Engineer: A phenylalanine sits amid the charged helical residues of this site on a bacterial ABM domain-containing protein. The target sequence is MFLVIWKFEINEKLQKEFEELYGQNGKWVKLFKNDNSYIKTELIKDISQPNIYVTIDHWKSKSIYEKFLKESKVQFEIIDQEGEGLTKSEIKIGWFETLENI

The starting binder is a nanobody: DVQLVESGGGLVQAGGSLRLSCAASGFTFSDSNMYWGRQAPGKGREWVSGISDDGSQTAYASSVKGRFTISRDNAKNTLYLQMNNLKPEDTALYYCVKRSVFAALAESREERIDYWGQGTQVTVSS

Predicted complex (target, then binder):
């Protein structure tokens, strides 16, 4: 299992718009679902830090995710620009693999 | 220095067409994805179309899809936007845009620098 994890501090006044874009019915998930190796996105909120969100995108493998990025680069950038006003900061936490044998 | 110079704007009646051009210099144009953005009066900037470095991928905002066509000529370092069936809501200052780093590979939003031209005005009368 391959995970892409991002952390966001959102503009508090735009919480609804952020959750719409990044949620299950939003443009990000719609884009990812075009690739059959996409599994799911979890949008989670830090309960002790207002306006901090994390997304966890689940993919079958790193190499498949990299192929998706290459094939979707332009559309990815358009959606990313649409969301720039919704956040005060965006930080890539990283790319991760699950450890199933531990 | 990155330079982006837009042209081809003007006044046109609703239902009409315009073709915008962007002359690019100061970077390797054929290695860069390119975008058209616009800013309507009293509104923020929005990206309306994008095209990959080799032209194999294109994308459009829903408000312009089916009416606008982005293209590029890498031999001439020129980006184009064909705008058909224009509507009054398309009235805006149109910009050629280059981004420094692909968003998915950036560590943060601060690593991304957008370069914008001066813009070319498109005015669509009803």
């Amino acid at each position: 299992m391959f995970l892409v994890i991002w952390k966001f501090e959102i503009n508090e006044k735009l919480q609804k718009e952020f959750e719409e874009l990044y949620g299950q019915n939003g443009k990000w998930v719609k884009l990812f679902k075009n690739d059959n190796s996409y599994i799911k996105t979890e949008l989670i909120k830090d309960i002790s830090q207002p306006n901090i969100y994390v997304t966890i995108d689940h993919w079958k493998s790193k190499s498949i995710y990299e192929k998706f990025l290459k094939e979707s680069k332009v559309q990815f950038e358009i959606i990313d620009q649409e969301g720039e006003g919704l956040t005060k900061s965006e930080i890539k936490i990283g790319w991760f693999e699950t450890l199933e044998n531990i | 220095d990155v330079q982006l110079v837009e042209s081809g704007g003007g006044l046109v009646q609703a239902g009409g067409s315009l073709r915008l051009s962007c002359a690019a210099s100061g970077f390797t144009f054929s290695d860069s994805n390119m975008y058209w953005g616009r800013q309507a009066p009293g509104k923020g900037r929005e990206w309306v179309s994008g095209i990959s470095d080799d032209g194999s991928q294109t994308a459009y905002a829903s408000s312009v899809k089916g009416r606008f066509t982005i293209s590029r000529d890498n031999a001439k370092n020129t980006l184009y936007l064909q705008m058909n069936n224009l509507k009054p809501e398309d009235t805006a200052l149109y910009y050629c845009v280059k981004r420094s780093v692909f968003a998915a590979l950036a560590e943060s939003r601060e690593e991304r620098i957008d370069y914008w031209g001066q813009g070319t005005q498109v005015t669509v009368s009803s």

What holds them together?

Analyst: Every structure and binding effect here is inferred by computation, not observed. Numbering runs sequentially along each chain, without an antibody scheme. The binder's CDR3 covers target F76 and reaches the strands at E90, K92 and W95, while its CDR1, CDR2 and framework meet the helical surface from K70 to Q81.

Engineer: Each step mutates the parent, the best binder so far. What does F102L+A104E+R109D do in CDR3?

Analyst: It is expected to hurt badly, and no reliable pose emerges. Binder F102 and A104 pack on target L69 and F76, and R109 lies against E84 and E90. Shrinking the ring and putting acids beside hydrophobic and acidic surfaces could all contribute.

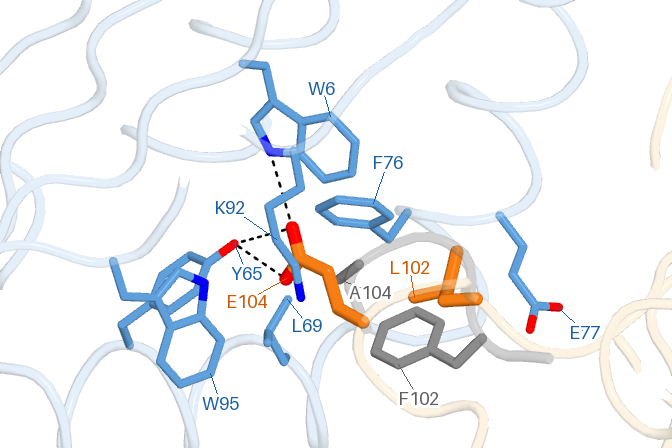
A104E and F102L near target L69 and F76, with old side chains gray, new ones orange and target residues blue. Only one of the repeated predictions is pictured each time, with dashes for its possible hydrogen bonds; the discussion ignores those that don't recur across predictions.

Engineer: And A104Y alone?

Analyst: It comes out behind in the prediction, with an uncertain pose. The alanine fits against target L69 and F76, where a tyrosine may lack room.

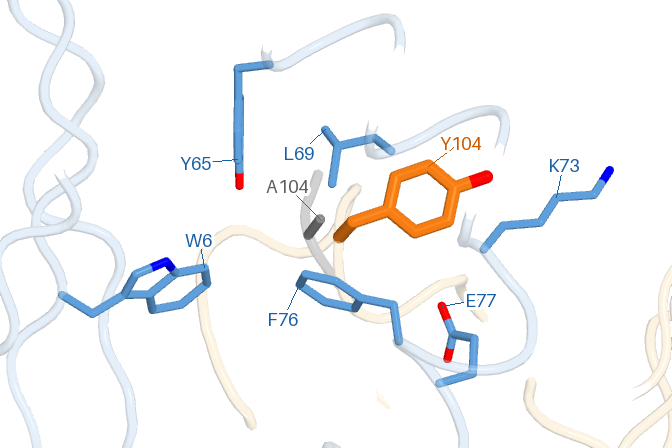
A104Y near target L69 and F76.

Engineer: What about S52F+A103E?

Analyst: That falls far behind, without a dependable pose. Binder S52 in CDR2 only grazes target V74, while A103 rests on F76 and D80 and makes a backbone hydrogen bond to E77. Glutamate could repel those acids, though the bulky phenylalanine may share the blame.

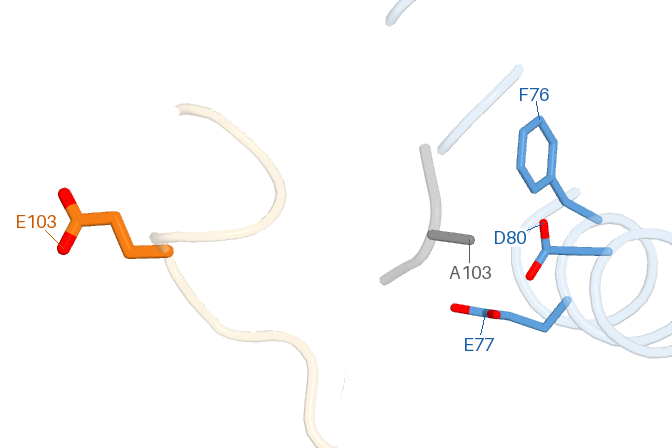
A103E laid onto the parent's pose, near target F76, E77 and D80.

Engineer: How does A103L+E107M fare?

Analyst: It is expected to hurt. Leucine keeps the contacts with target E77 and D80 but loses F76. Methionine keeps the backbone pairing with target K92 but gives up the salt bridge. Either loss might matter.

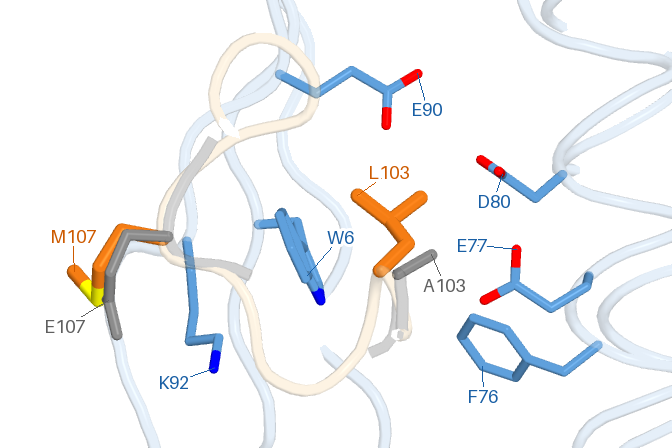
A103L and E107M with target F76, D80 and K92.

Engineer: What happens with L105Y, also in CDR3?

Analyst: It comes out ahead and becomes the parent. Leucine packs only on target W95. Tyrosine keeps that, adds L69 and hydrogen-bonds to E66, so a ring with a polar tip seems to suit this mixed surface. Binder A104 also gains a backbone hydrogen bond to target K92.

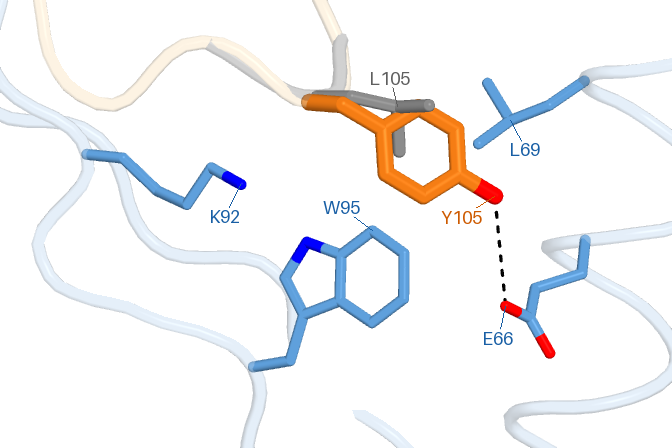
L105Y with target E66, L69 and W95.

Engineer: From there, N33D+Y105T+A106S?

Analyst: The set is expected to help, and all three carry forward. In CDR1, aspartate adds a salt bridge to the existing packing on target K73. Threonine retains W95 but loses E66 and L69, and position 106 still only skims W6 and K92. The new charge pair is a plausible source of the gain, but it is not isolated.

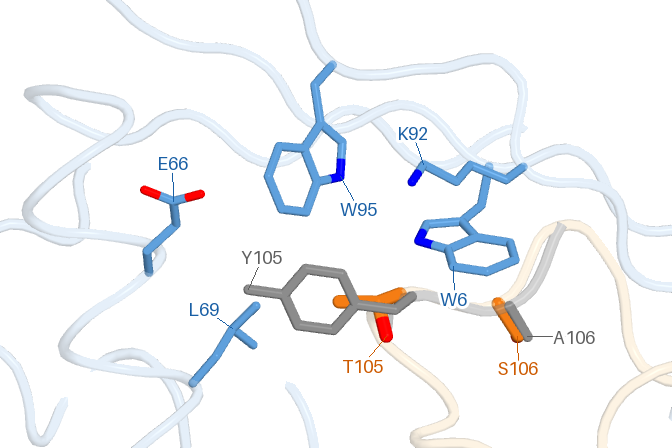
Y105T and A106S near target W6, K92 and W95.

Engineer: What does D53Y+R109N give?

Analyst: A large predicted loss. Position 53 in CDR2 hardly meets target K73 either way. In this parent, binder R109 hydrogen-bonds to the target backbone at E84, T87 and K88 and pairs with E90's backbone. Asparagine replaces all that with a bond to K92's backbone, and binder A103 leaves the helix, suggesting that CDR3 loses an anchor.

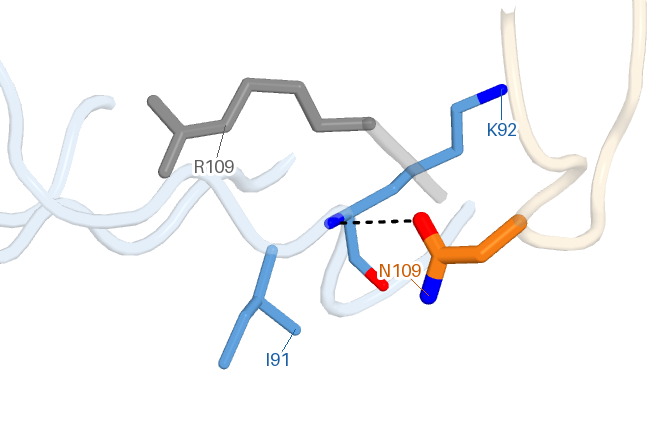
R109N near target I91 and K92, with the parent laid onto the new pose.

Engineer: And Y35I, in CDR1?

Analyst: It lands far behind in the prediction. Tyrosine lies across target V74, E77 and I78, whereas isoleucine merely brushes Q81. Binder W47 also loses its packing on E77. A branched aliphatic side chain apparently cannot replace the broad ring.

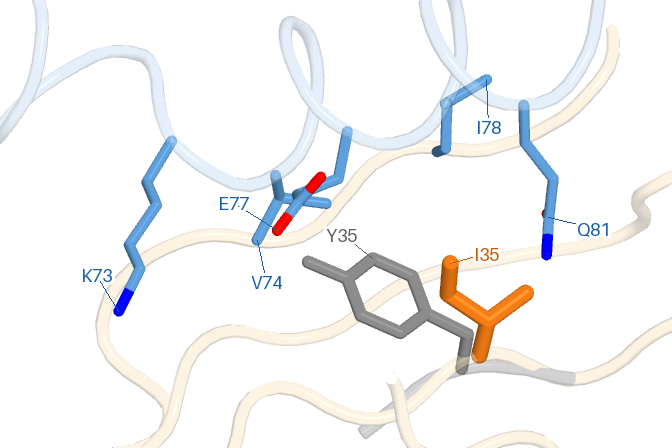
Y35I with target V74, E77, I78 and Q81.

Engineer: How about D53N+E110Q?

Analyst: The prediction is essentially level, so the parent stays. Binder 53 remains marginal to target K73, and 110 in CDR3 has no lasting contact before or after. Neither charge seems to do much in this parent.

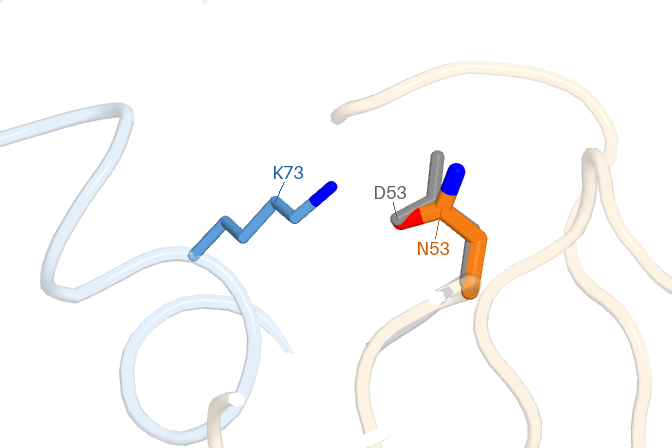
D53N beside target K73.

Engineer: What comes of Y35F+F102L+R109N?

Analyst: It is expected to hurt greatly. Phenylalanine at 35 keeps target E77 and I78 but loses V74. Leucine at 102 lets go of L69, K73, F76 and E77, and asparagine at 109 only grazes K92. The two CDR3 mutations shed the most and are the likelier causes.

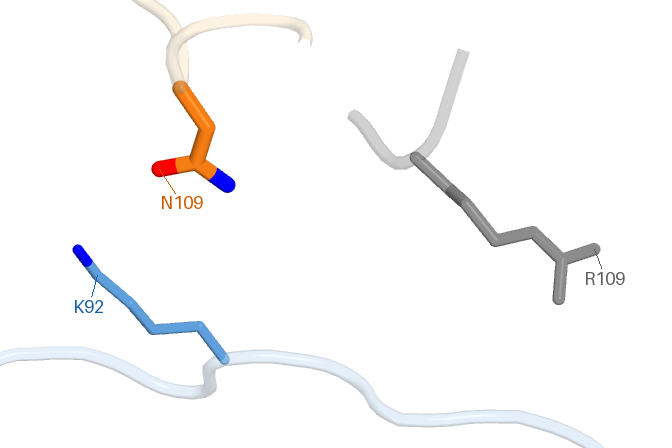
R109N near target K92, with the parent laid onto the new pose.

Engineer: And Q57N+A104G+S108Y?

Analyst: That comes out well behind. Binder Q57 in CDR2 hydrogen-bonds to the target backbone at K70, E71, K73 and V74, which the shorter asparagine seems unable to reach. Glycine abandons L69 and F76, and binder F102 loses much of its packing too. Position 108 stays peripheral to the target strand.

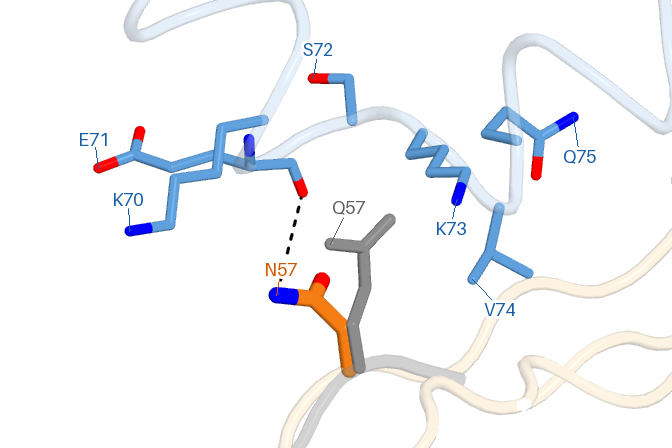
Q57N beside target K70 through Q75.

Engineer: What about D33S+R109N?

Analyst: A steep predicted drop, with no trustworthy pose. Serine cannot form the salt bridge to target K73, and asparagine lacks arginine's reach toward T87 and K88. Their shares cannot be separated.

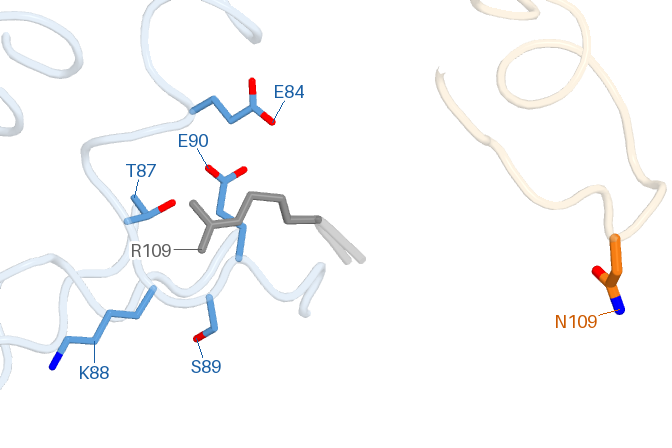
R109N laid onto the parent's pose, near target E84, T87 and E90.

Engineer: And R109D by itself?

Analyst: It is expected to hurt. The backbone pairing with target E90 survives, but the contacts with E84, T87 and K88 vanish. This isolates the arginine side chain, whose length and positive charge probably suit the backbone carbonyls and acids here.

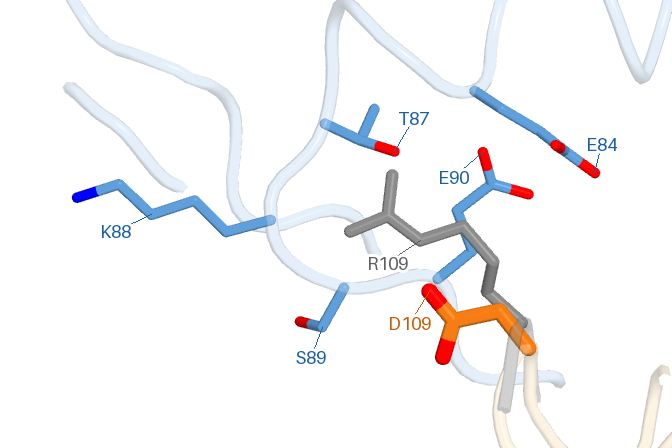
R109D with target E84, T87, K88 and E90.

Engineer: How does E107I do?

Analyst: It makes little predicted difference and is not kept. The salt bridge to target K92 goes, while the backbone pairing remains. That bridge looks dispensable, which points toward A103L as the trouble in the earlier A103L+E107M step.

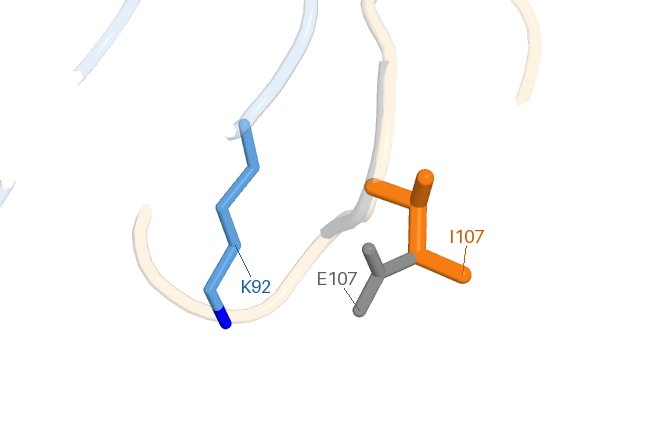
E107I beside target K92.

Engineer: What of T58W+A59P+R112S?

Analyst: It trails by a wide margin in the prediction, and its pose is unresolved. In CDR2, T58 skims target V74 and A59 packs on V74 and Q75; in CDR3, R112 forms salt bridges with D80 and E90. Added bulk, a proline-constrained backbone or the lost charge could each be responsible.

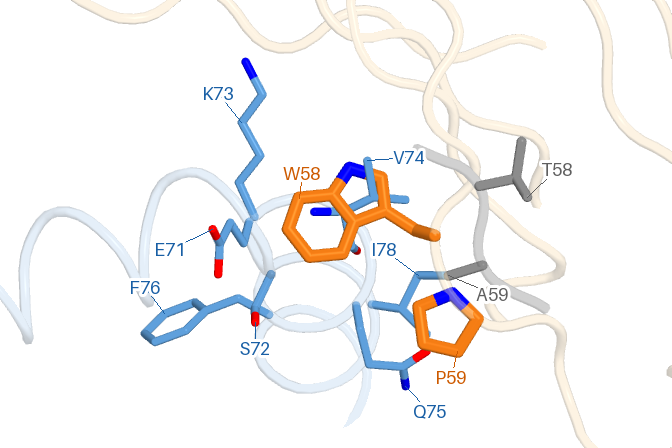
A59P and T58W laid onto the parent's pose, near target V74 and Q75.

Engineer: And Y35F+T105Y?

Analyst: The pair comes out ahead and becomes the parent. Phenylalanine preserves the packing on target V74, E77 and I78, so the hydroxyl at 35 appears unnecessary. Tyrosine at 105 regains E66 and L69 alongside W95, echoing its earlier benefit. Binder D53 now forms a salt bridge with target K73, and binder A104 and S106 make backbone hydrogen bonds to K92.

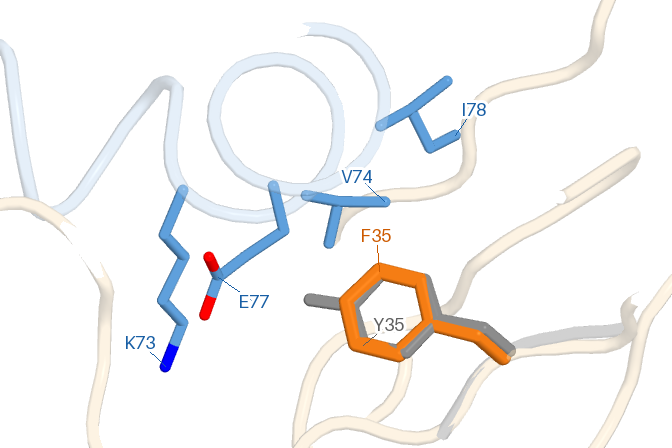
Y35F with target V74, E77 and I78.

Engineer: What does D114Y do in CDR3?

Analyst: It is expected to hurt substantially. The aspartate sits near the like charge of target E84, and tyrosine instead hydrogen-bonds to E77 and Q81. But the pose shifts: binder F35 loses V74, and framework R45 and W47 lose their backbone bonds to Q81. The new contacts seem to cost the wider fit.

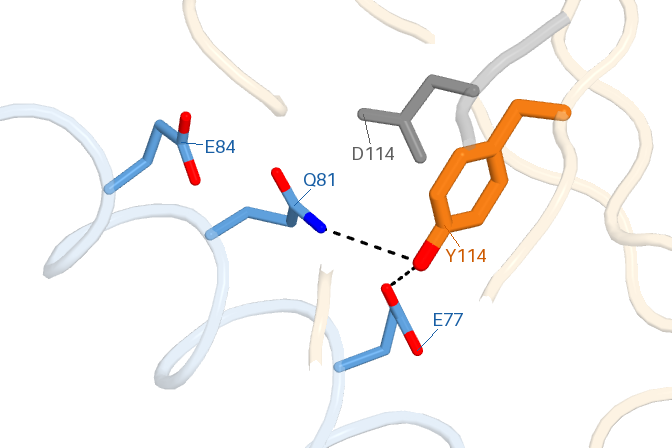
D114Y with target E77, Q81 and E84.

Engineer: How about A59N+Y105K+D114H?

Analyst: It finishes far behind, with no credible pose. The mutations enlarge the alanine against target V74 and Q75, remove the ring on L69 and W95, and replace the acid near E84. Without a pose, the cause stays open.

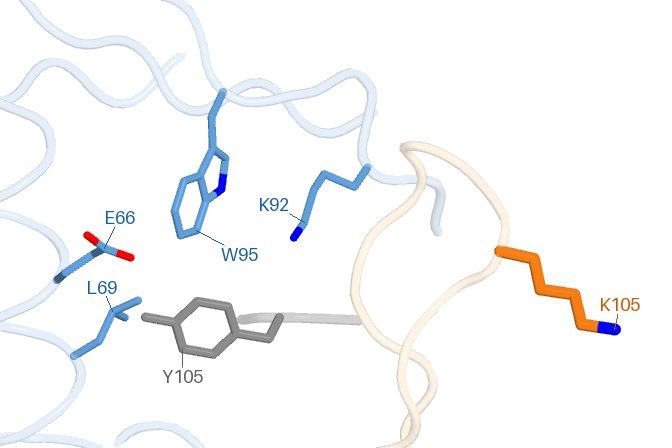
Y105K laid onto the parent's pose, near target E66, L69 and W95.

Engineer: And D33E+A104I?

Analyst: A large setback is predicted. Glutamate keeps the salt bridge to target K73, though binder D53 loses its own. Isoleucine still packs on L69 and F76 and adds K73, but its backbone bond moves from K92 to E77, and binder F102 loses L69 and F76. The larger residue may crowd out its neighbor, although D33E could contribute.

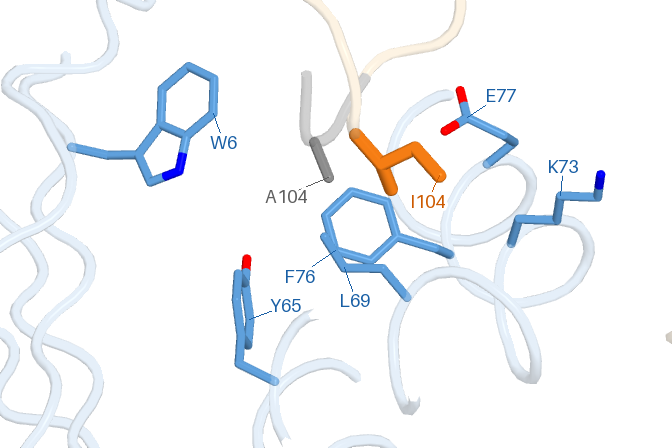
A104I with target L69, K73, F76 and E77.

Engineer: Which design is best overall?

Analyst: The one carrying N33D+Y35F+L105Y+A106S, which comes out far ahead of the start with a confidently predicted interface: DVQLVESGGGLVQAGGSLRLSCAASGFTFSDSDMFWGRQAPGKGREWVSGISDDGSQTAYASSVKGRFTISRDNAKNTLYLQMNNLKPEDTALYYCVKRSVFAAYSESREERIDYWGQGTQVTVSS

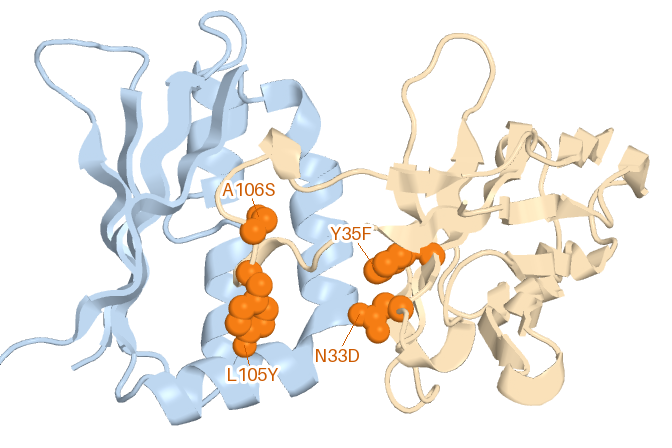
The final complex, with the target pale blue, the binder pale orange and side chains that differ from the start as orange spheres.

Engineer: So what does this target want from a binder?

Analyst: The predictions favor an aromatic ring at binder 35 over target V74, E77 and I78, and tyrosine at 105 spanning E66, L69 and W95. Around target F76, they favor F102 with small alanines at 103 and 104. Arginine at 109 suits the acidic region near E90, while position 107 seems to contribute mainly its backbone. With less direct support, they favor aspartate at 33 facing target K73, Q57 reaching the helix backbone, and R112 meeting D80 and E90; binder R99 also pairs with target acids but is never varied.

They argue against bulk at 104, short or acidic residues at 109, and losing the ring at 35. They also favor keeping D114, since removing an apparent charge clash can disturb the whole pose.